How does a small protein grip a surface crowded with positive charge? The target, the protein component of ribonuclease P from Parvularcula, presents arginines and lysines interspersed with leucines and polar groups, so a partner must contend with charge, hydrophobic surface and hydrogen bonding at once.

Target sequence: MALARLRRRSDFLALRHGKRASRRAFLLQALPNGTDEVRIGFTVTKKLGNAVMRNRIKRRLRAAAAAVFPEHAAPGHDYNLLARPHAATLSFPALLDDLRSALVEAGGSIPPR

Starting binder, a 65-residue minibinder: DDDEEYNGLTPEEDEAVSAAVDAMKGDPEGRERFLRYMSTMSPETFDYFSQFAIALYEAYEEEQQ

Co-folded model of the target and the binder:
């Protein structure tokens, strides 16, 4: 399974039709893409802060995805993480836990009962 | 090239998200900016953009506690 980046606006637009899971630090969107790849995008809007803050948020979300997606993302799915304000300050262990549970909610893993 | 820095929003859409959040918080200037952006949006763009604005607004609501 390869982990790649979403690059095209049309791929981001398609995610509006997918599953969603909201957490303190992000909204996760997920949609099957008809390939073998897992692709991920990161949306960090200017509303969240200045360039230093937005770069911090991007780095934290990318690190969390790198740690969690290889084991928990569903093959052949596109994902996007829309950053929310807590993305800058939530502890990294909590960010990882939230991402893992969000992937379960959006169909990335089957939760135990 | 295409995989550098693209975040899923055009610069205009990013501004529209900010305006929408401000409008939902009751800012009259935010409302005016948002209405201007809306006048040029396709229905597909509006649907896409509104998910992001709502997610950010919900975070604002949580801060009101």
């Amino acid at each position: 399974m390869a982990l790649a980046r979403l690059r095209r606006r049309s791929d981001f637009l398609a995610l509006r039709h997918g599953k969603r899971a909201s957490r303190r630090a992000f909204l996760l969107q997920a949609l099957p893409n008809g390939t073998d790849e897992v692709r991920i995008g990161f949306t960090v809007t200017k509303k969240l802060g200045n360039a230093v803050m937005r770069n911090r948020i991007k780095r934290r979300l990318r690190a969390a995805a790198a740690a969690v997606f290889p084991e928990h993302a569903a093959p052949g799915h596109d994902y996007n993480l829309l950053a929310r304000p807590h993305a800058a300050t939530l502890s990294f262990p909590a960010l990882l836990d939230d991402l893992r549970s969000a992937l379960v909610e959006a169909g990335g893993s089957i939760p135990p009962r | 090239d295409d995989d550098e820095e693209y975040n899923g929003l055009t610069p205009e859409e990013d501004e529209a998200v900010s305006a929408a959040v401000d409008a939902m918080k009751g800012d009259p200037e935010g409302r005016e900016r948002f209405l201007r952006y809306m006048s040029t949006m396709s229905p597909e763009t509006f649907d896409y953009f509104s998910q992001f604005a709502i997610a950010l607004y919900e975070a604002y609501e949580e801060e009101q506690q």

All structures and binding changes here are computed, not measured. Each mutant is built from and compared with the baseline, the best design so far.

## Mutant 1

Do D2S, L9D and A59G strengthen predicted binding? No, it gets far weaker, and no reliable pose emerges. Binder Asp2 has no steady contact, but Leu9 rests on target Thr43, and Ala59 on target Arg84 and Pro85. Losing that nonpolar packing may hurt, though no single mutation can be blamed.

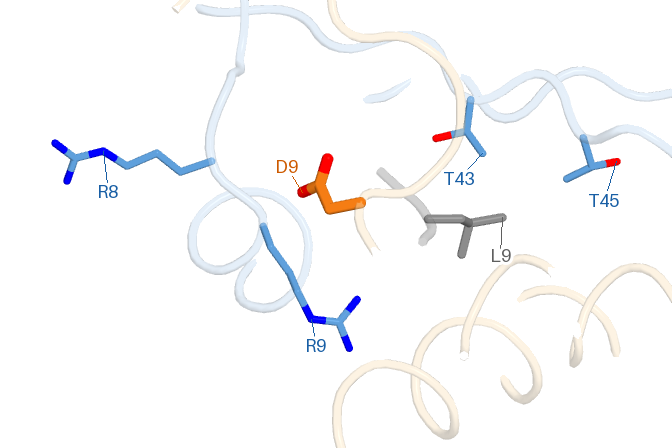
L9D laid onto the baseline's pose near target Arg9, Thr43 and Thr45, with the old side chain gray, the new one orange and target residues blue. Only one of the repeated predictions is pictured each time, with dashes for its possible hydrogen bonds; some don't hold up in repeat predictions, and the text doesn't count them.

## Mutant 2

Keep, cut or indifferent: Y6E, F46R, F52N and A59G? Indifferent; predicted binding is flat. Binder position 6 gives up packing on target Arg8, Arg9 and Phe12, while Asn52 holds only target Leu82. Gly59 grazes the surface, and Arg46 makes no steady contact. Binder Leu56 shifts from target Thr45 to Lys47 and Leu48, perhaps compensating.

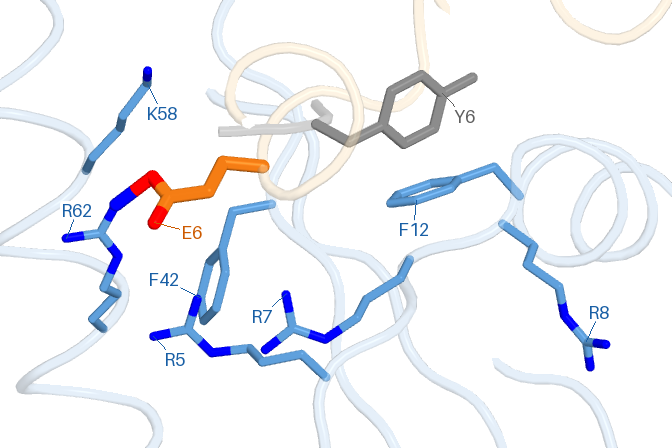
Y6E near target Arg5, Arg8, Phe12 and Lys58.

## Mutant 3

Is G8D predicted to outperform the baseline? No, it underperforms, without a dependable pose. Binder Gly8 only brushes target Arg9, Phe12 and Thr43, so its value may lie in allowing a loop shape that aspartate resists.

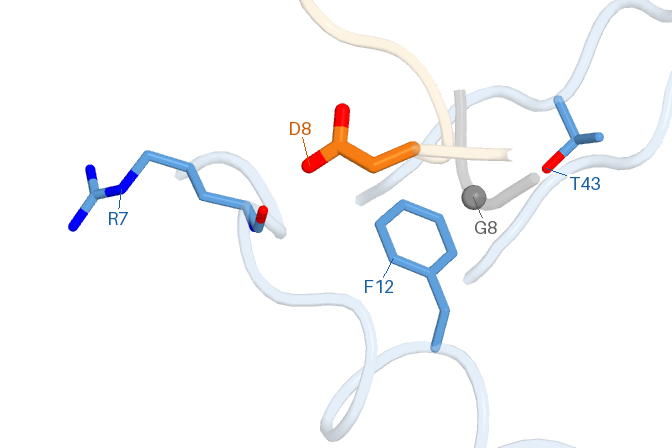
G8D laid onto the baseline's pose beside target Arg7, Phe12 and Thr43.

## Mutant 4

Could A55Y cost the binder some grip? Yes, the predicted grip loosens and the pose becomes uncertain. Binder Ala55 sits against target Leu27 and hydrogen-bonds through its backbone to target Arg84. So close an approach probably leaves no room for a ring.

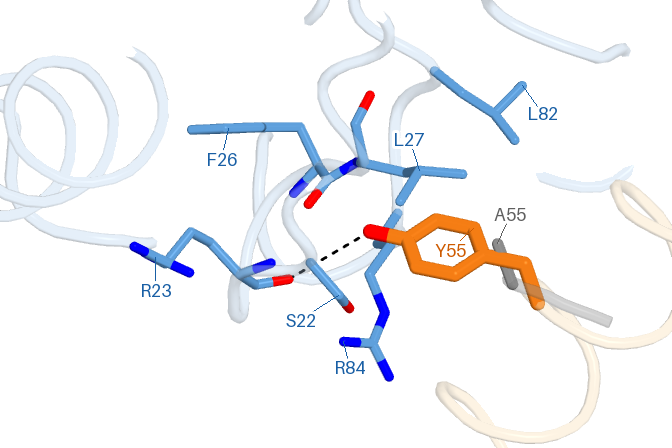
A55Y among target Leu27, Leu82 and Arg84.

## Mutant 5

True or false: A59Q is predicted to bind less tightly than the baseline. False; binding is roughly equal. Binder Gln59 keeps alanine's packing and adds hydrogen bonds to target Arg24 and His86. However, the salt bridge from binder Glu62 to target Arg84 disappears, as does binder Leu56's contact with target Thr45, possibly cancelling the gain.

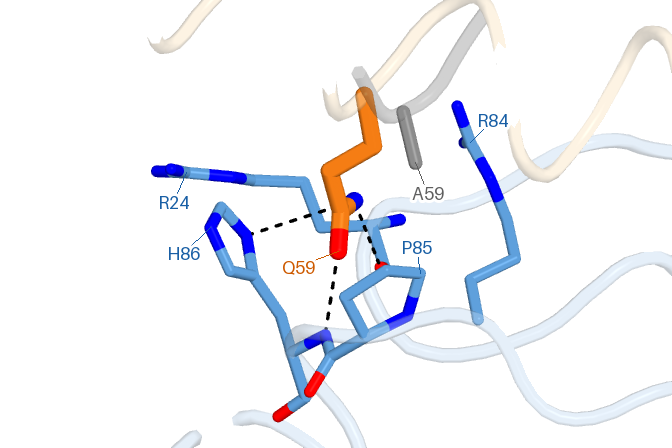
A59Q beside target Arg24, Arg84, Pro85 and His86.

## Mutant 6

Would Y48R make the binder better? Probably not; the prediction is worse. Like the tyrosine, binder Arg48 lies on target Phe12 and Leu13, and it adds a hydrogen bond to the Phe12 backbone. It also presses against target Arg16, where like charges plausibly repel.

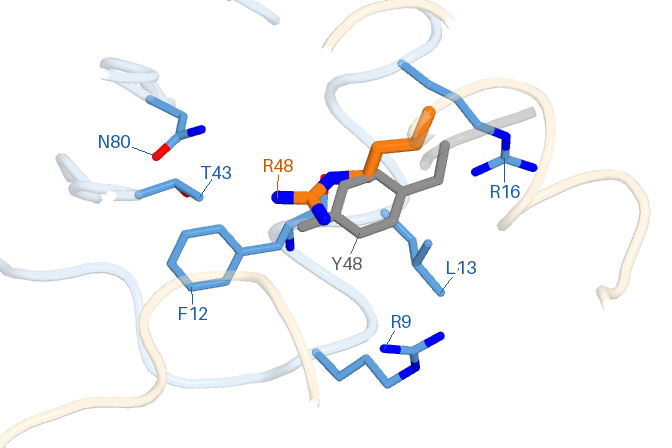
Y48R near target Phe12, Leu13 and Arg16.

## Mutant 7

Do Y6R, E13Q and E63D strengthen predicted binding? No, it falls sharply, leaving no trustworthy pose. Binder Tyr6, beside target Arg8 and Arg9, turns positive, and binder Glu13 loses the charge that pairs with Arg9. Both could be costly, while binder Glu63 only skims target Pro85.

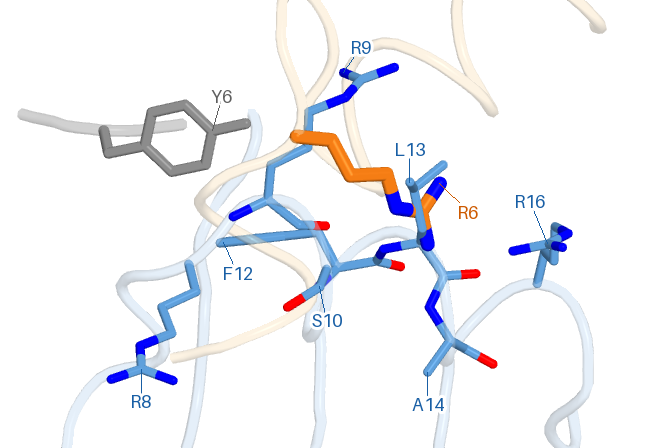
Y6R laid onto the baseline's pose near target Arg8, Arg9 and Phe12.

## Mutant 8

What is the call on F52Y: keep, cut or indifferent? Keep; predicted binding improves, making this the baseline. Binder Phe52, in the third helix, packs against target Gln29, Thr43 and Leu82. Tyrosine retains the last two and hydrogen-bonds to the backbone of target Thr43, Thr45 and Ala83. Its hydroxyl apparently satisfies polar groups that phenylalanine cannot, outweighing the loss of binder Glu62's salt bridge.

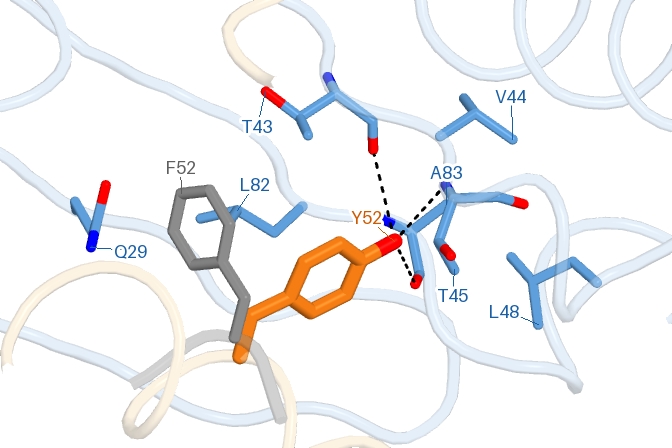
F52Y among target Gln29, Thr43, Thr45, Leu82 and Ala83.

## Mutant 9

Is it correct that E13D, D47E, A59G and E63A together outperform the baseline? Correct, in the prediction, and all four carry forward. Binder Asp13 preserves the salt bridge to target Arg9, while the longer Glu47 forms one with target Arg16. Gly59 and Ala63 make only glancing contact, and binder Tyr60 gains a hydrogen bond to the backbone of target Lys47. Credit cannot be divided among the mutations.

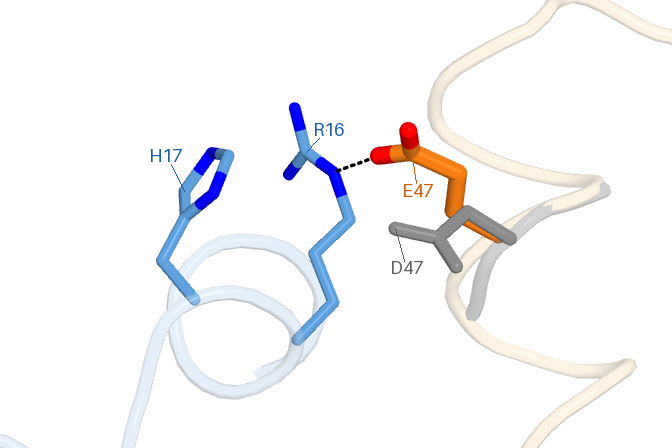
D47E beside target Arg16 and His17.

## Mutant 10

Could D3E loosen the binder's grip? No, the predicted grip stays as before, and so does the baseline. Binder Asp3 has no steady partner, and glutamate merely grazes target Arg62.

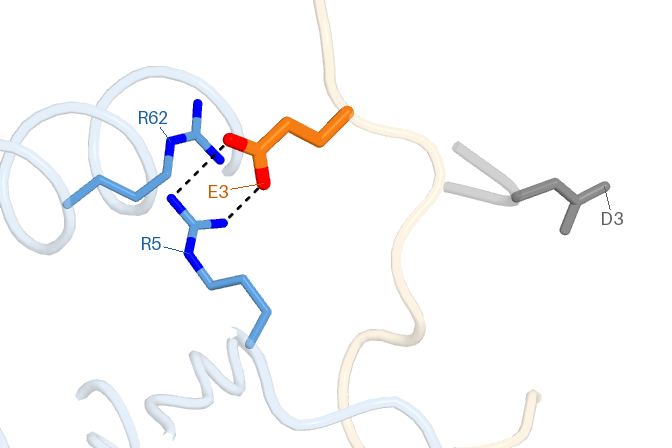
D3E near target Arg5 and Arg62, with the old binder laid onto the new pose.

## Mutant 11

True or false: the mutant with V21A, T45A, Y48L and Y52E is predicted to bind less tightly. True, by a wide margin, and its pose is unresolved. The mutations shrink binder Val21 against target Lys47, remove binder Thr45's hydrogen-bonding group beside target Arg9, and replace both rings near target Leu13 and Leu82. The losses may well compound.

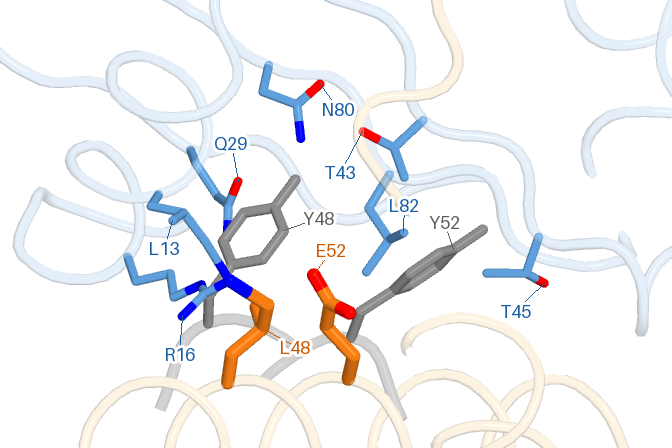
Y52E and Y48L near target Leu13, Gln29, Thr43 and Leu82.

## Mutant 12

Would Y6Q improve the binder? Probably not; it looks far worse in the model, with no convincing pose. Binder Tyr6 packs on target Arg8, Arg9 and Phe12 and hydrogen-bonds to Arg9. Its ring may steady the loop, yet mutant 2 tolerates glutamate here amid other changes, so a ring is not always required.

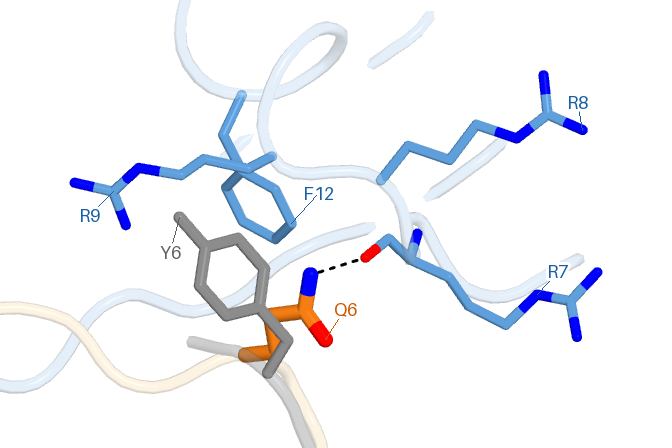
Y6Q beside target Arg7, Arg8, Arg9 and Phe12.

## Mutant 13

Do T45E, Q51M and Y60F strengthen predicted binding? Yes, and they join the baseline. Binder Glu45 turns a hydrogen bond with target Arg9 into a salt bridge. Met51 trades glutamine's hydrogen bonds for added packing on target Leu27, while Phe60 stays against target Lys47 and Pro85 without tyrosine's hydrogen bond. Binder Tyr52 now bonds to target Gln29 and Asn80 and lets go of the Thr43 backbone. Charge pairing and nonpolar contact may both contribute.

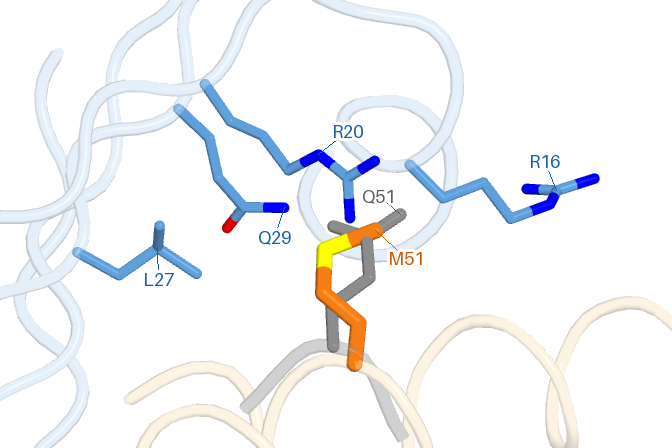
Q51M among target Arg16, Arg20, Leu27 and Gln29.

## Mutant 14

Keep, cut or indifferent: S18D? Indifferent; predicted binding is level, so serine stays. Where serine scarcely reaches target Lys47, binder Asp18 forms a salt bridge, and binder Glu15 gains another with target Lys46. These pairs may only just repay the cost of displacing water.

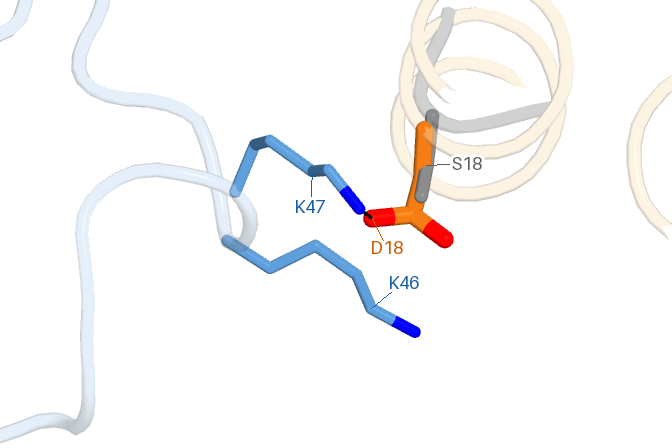
S18D beside target Lys46 and Lys47.

## Mutant 15

Are E44A, E47D and L56Q predicted to beat the baseline? No, they underperform badly. Binder Ala44 and Asp47 hardly reach target Arg16, and its salt bridge is gone. Binder Gln56 swaps leucine's packing on target Thr45 and Leu48 for hydrogen bonds to Thr45 and Ala83. Either the weakened hold on Arg16 or the lost hydrophobic contact could be responsible.

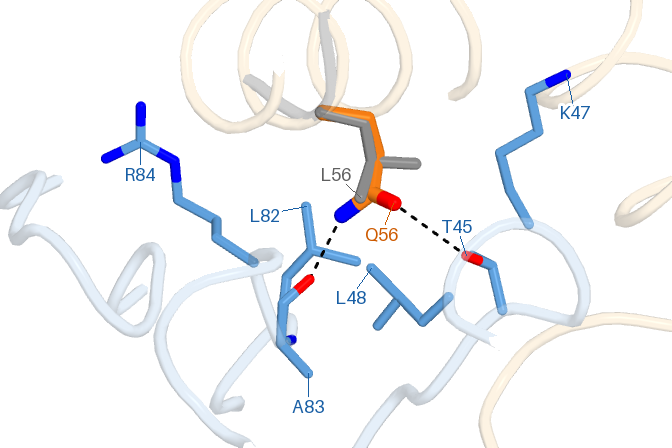
L56Q near target Thr45, Leu48 and Ala83.

## Mutant 16

Could D3L, E44D, F49Y and M51Y cost some grip? Yes, the predicted grip loosens greatly, and no firm pose remains. Binder Asp3 and Phe49 are peripheral. Shortening binder Glu44 may pull it from target Arg16, while a ring replacing Met51 may crowd target Arg20 and Leu27.

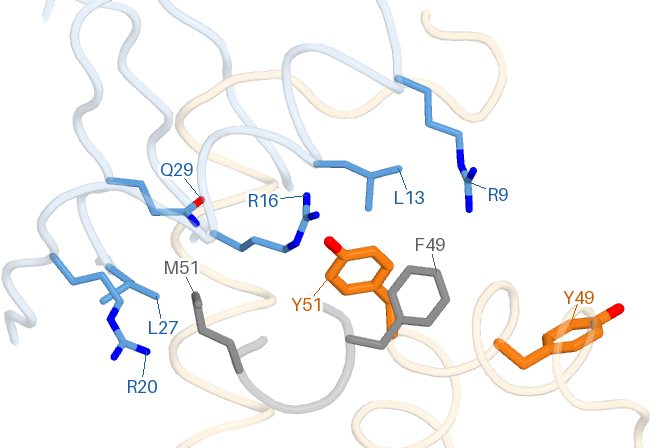
M51Y and F49Y laid onto the baseline's pose near target Arg9, Arg16, Arg20 and Leu27.

## Mutant 17

True or false: G59A lowers predicted binding. True. Binder Ala59 restores packing on target Arg84 and Pro85, but binder Tyr52 loses its bonds to target Gln29 and Asn80, and binder Met51 leaves target Arg16. The methyl group may nudge the helix. Since glutamine matches alanine in mutant 5, the effect seems to depend on context as well as size.

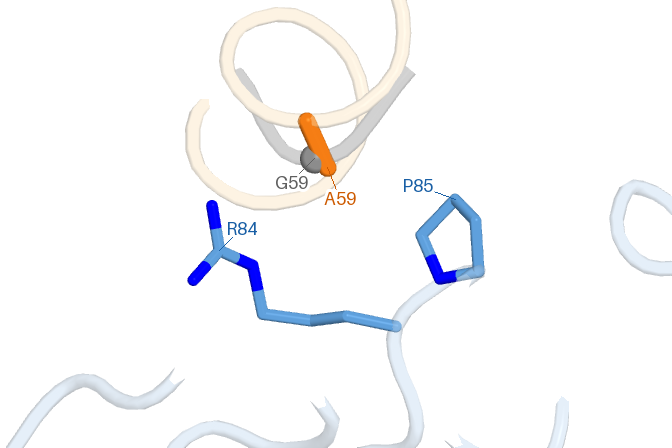
G59A beside target Arg84 and Pro85.

## Mutant 18

Would E5Y, E15D and Y48M make the binder better? Probably, yes; predicted binding improves and all three are kept. Binder Tyr5 exchanges salt bridges with target Arg5 and Arg62 for packing on target Lys58 and a hydrogen bond to the Val44 backbone. Binder Met48 keeps target Leu13 but releases Phe12, and Asp15 has no steady contact. The new loop anchor may help, though it is not tested alone.

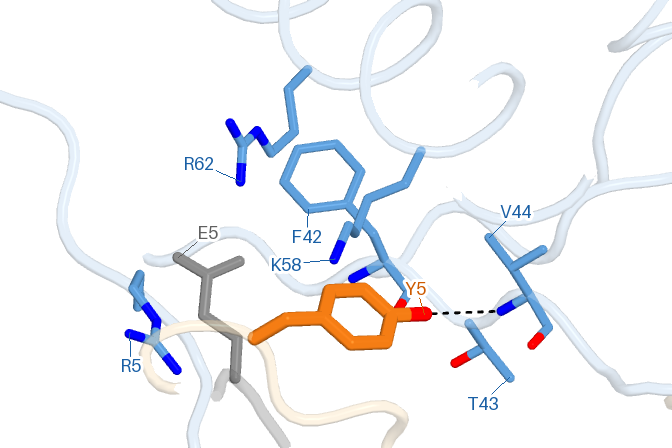
E5Y among target Arg5, Val44, Lys58 and Arg62.

## What the target wants

Mutant 18 is the best design overall, with a confidently modelled interface and predicted binding far above that of the start.

Final sequence: DDDEYYNGLTPEDDDAVSAAVDAMKGDPEGRERFLRYMSTMSPEEFEMFSMYAIALYEGFEEAQQ

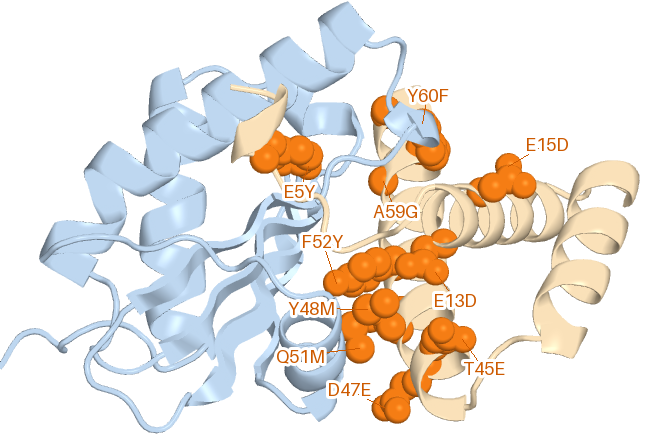
The final complex, with the target pale blue, the binder pale orange and side chains that differ from the start as orange spheres.

The predictions favor acids placed to meet particular arginines: binder Asp13 and Glu45 at target Arg9, and binder Glu44 and Glu47 at target Arg16. Binder Asp14 and Asp22 meet target Lys46 and Lys47, where further charge pairing adds little.

Along the third helix, they favor a tyrosine at binder position 52, which both packs and hydrogen-bonds and is the only gain traced to a single mutation. Around it sit nonpolar binder residues: Met48 on target Leu13, Met51 and small Ala55 on target Leu27, Leu56 on target Leu48, and Phe60 on target Pro85. Glycine suits position 59 in this setting. In the binder's opening loop, they favor keeping Tyr6 and Gly8, with Tyr5 and Asn7 bonding to the backbone of target Val44.

They disfavor bulk at binder position 55, positive charge at 48, glutamine at 6 and aspartate at 8, and, less certainly, shortening the acids that face target Arg16. Extra contacts alone do not ensure better predicted binding, because a local gain can come with losses elsewhere.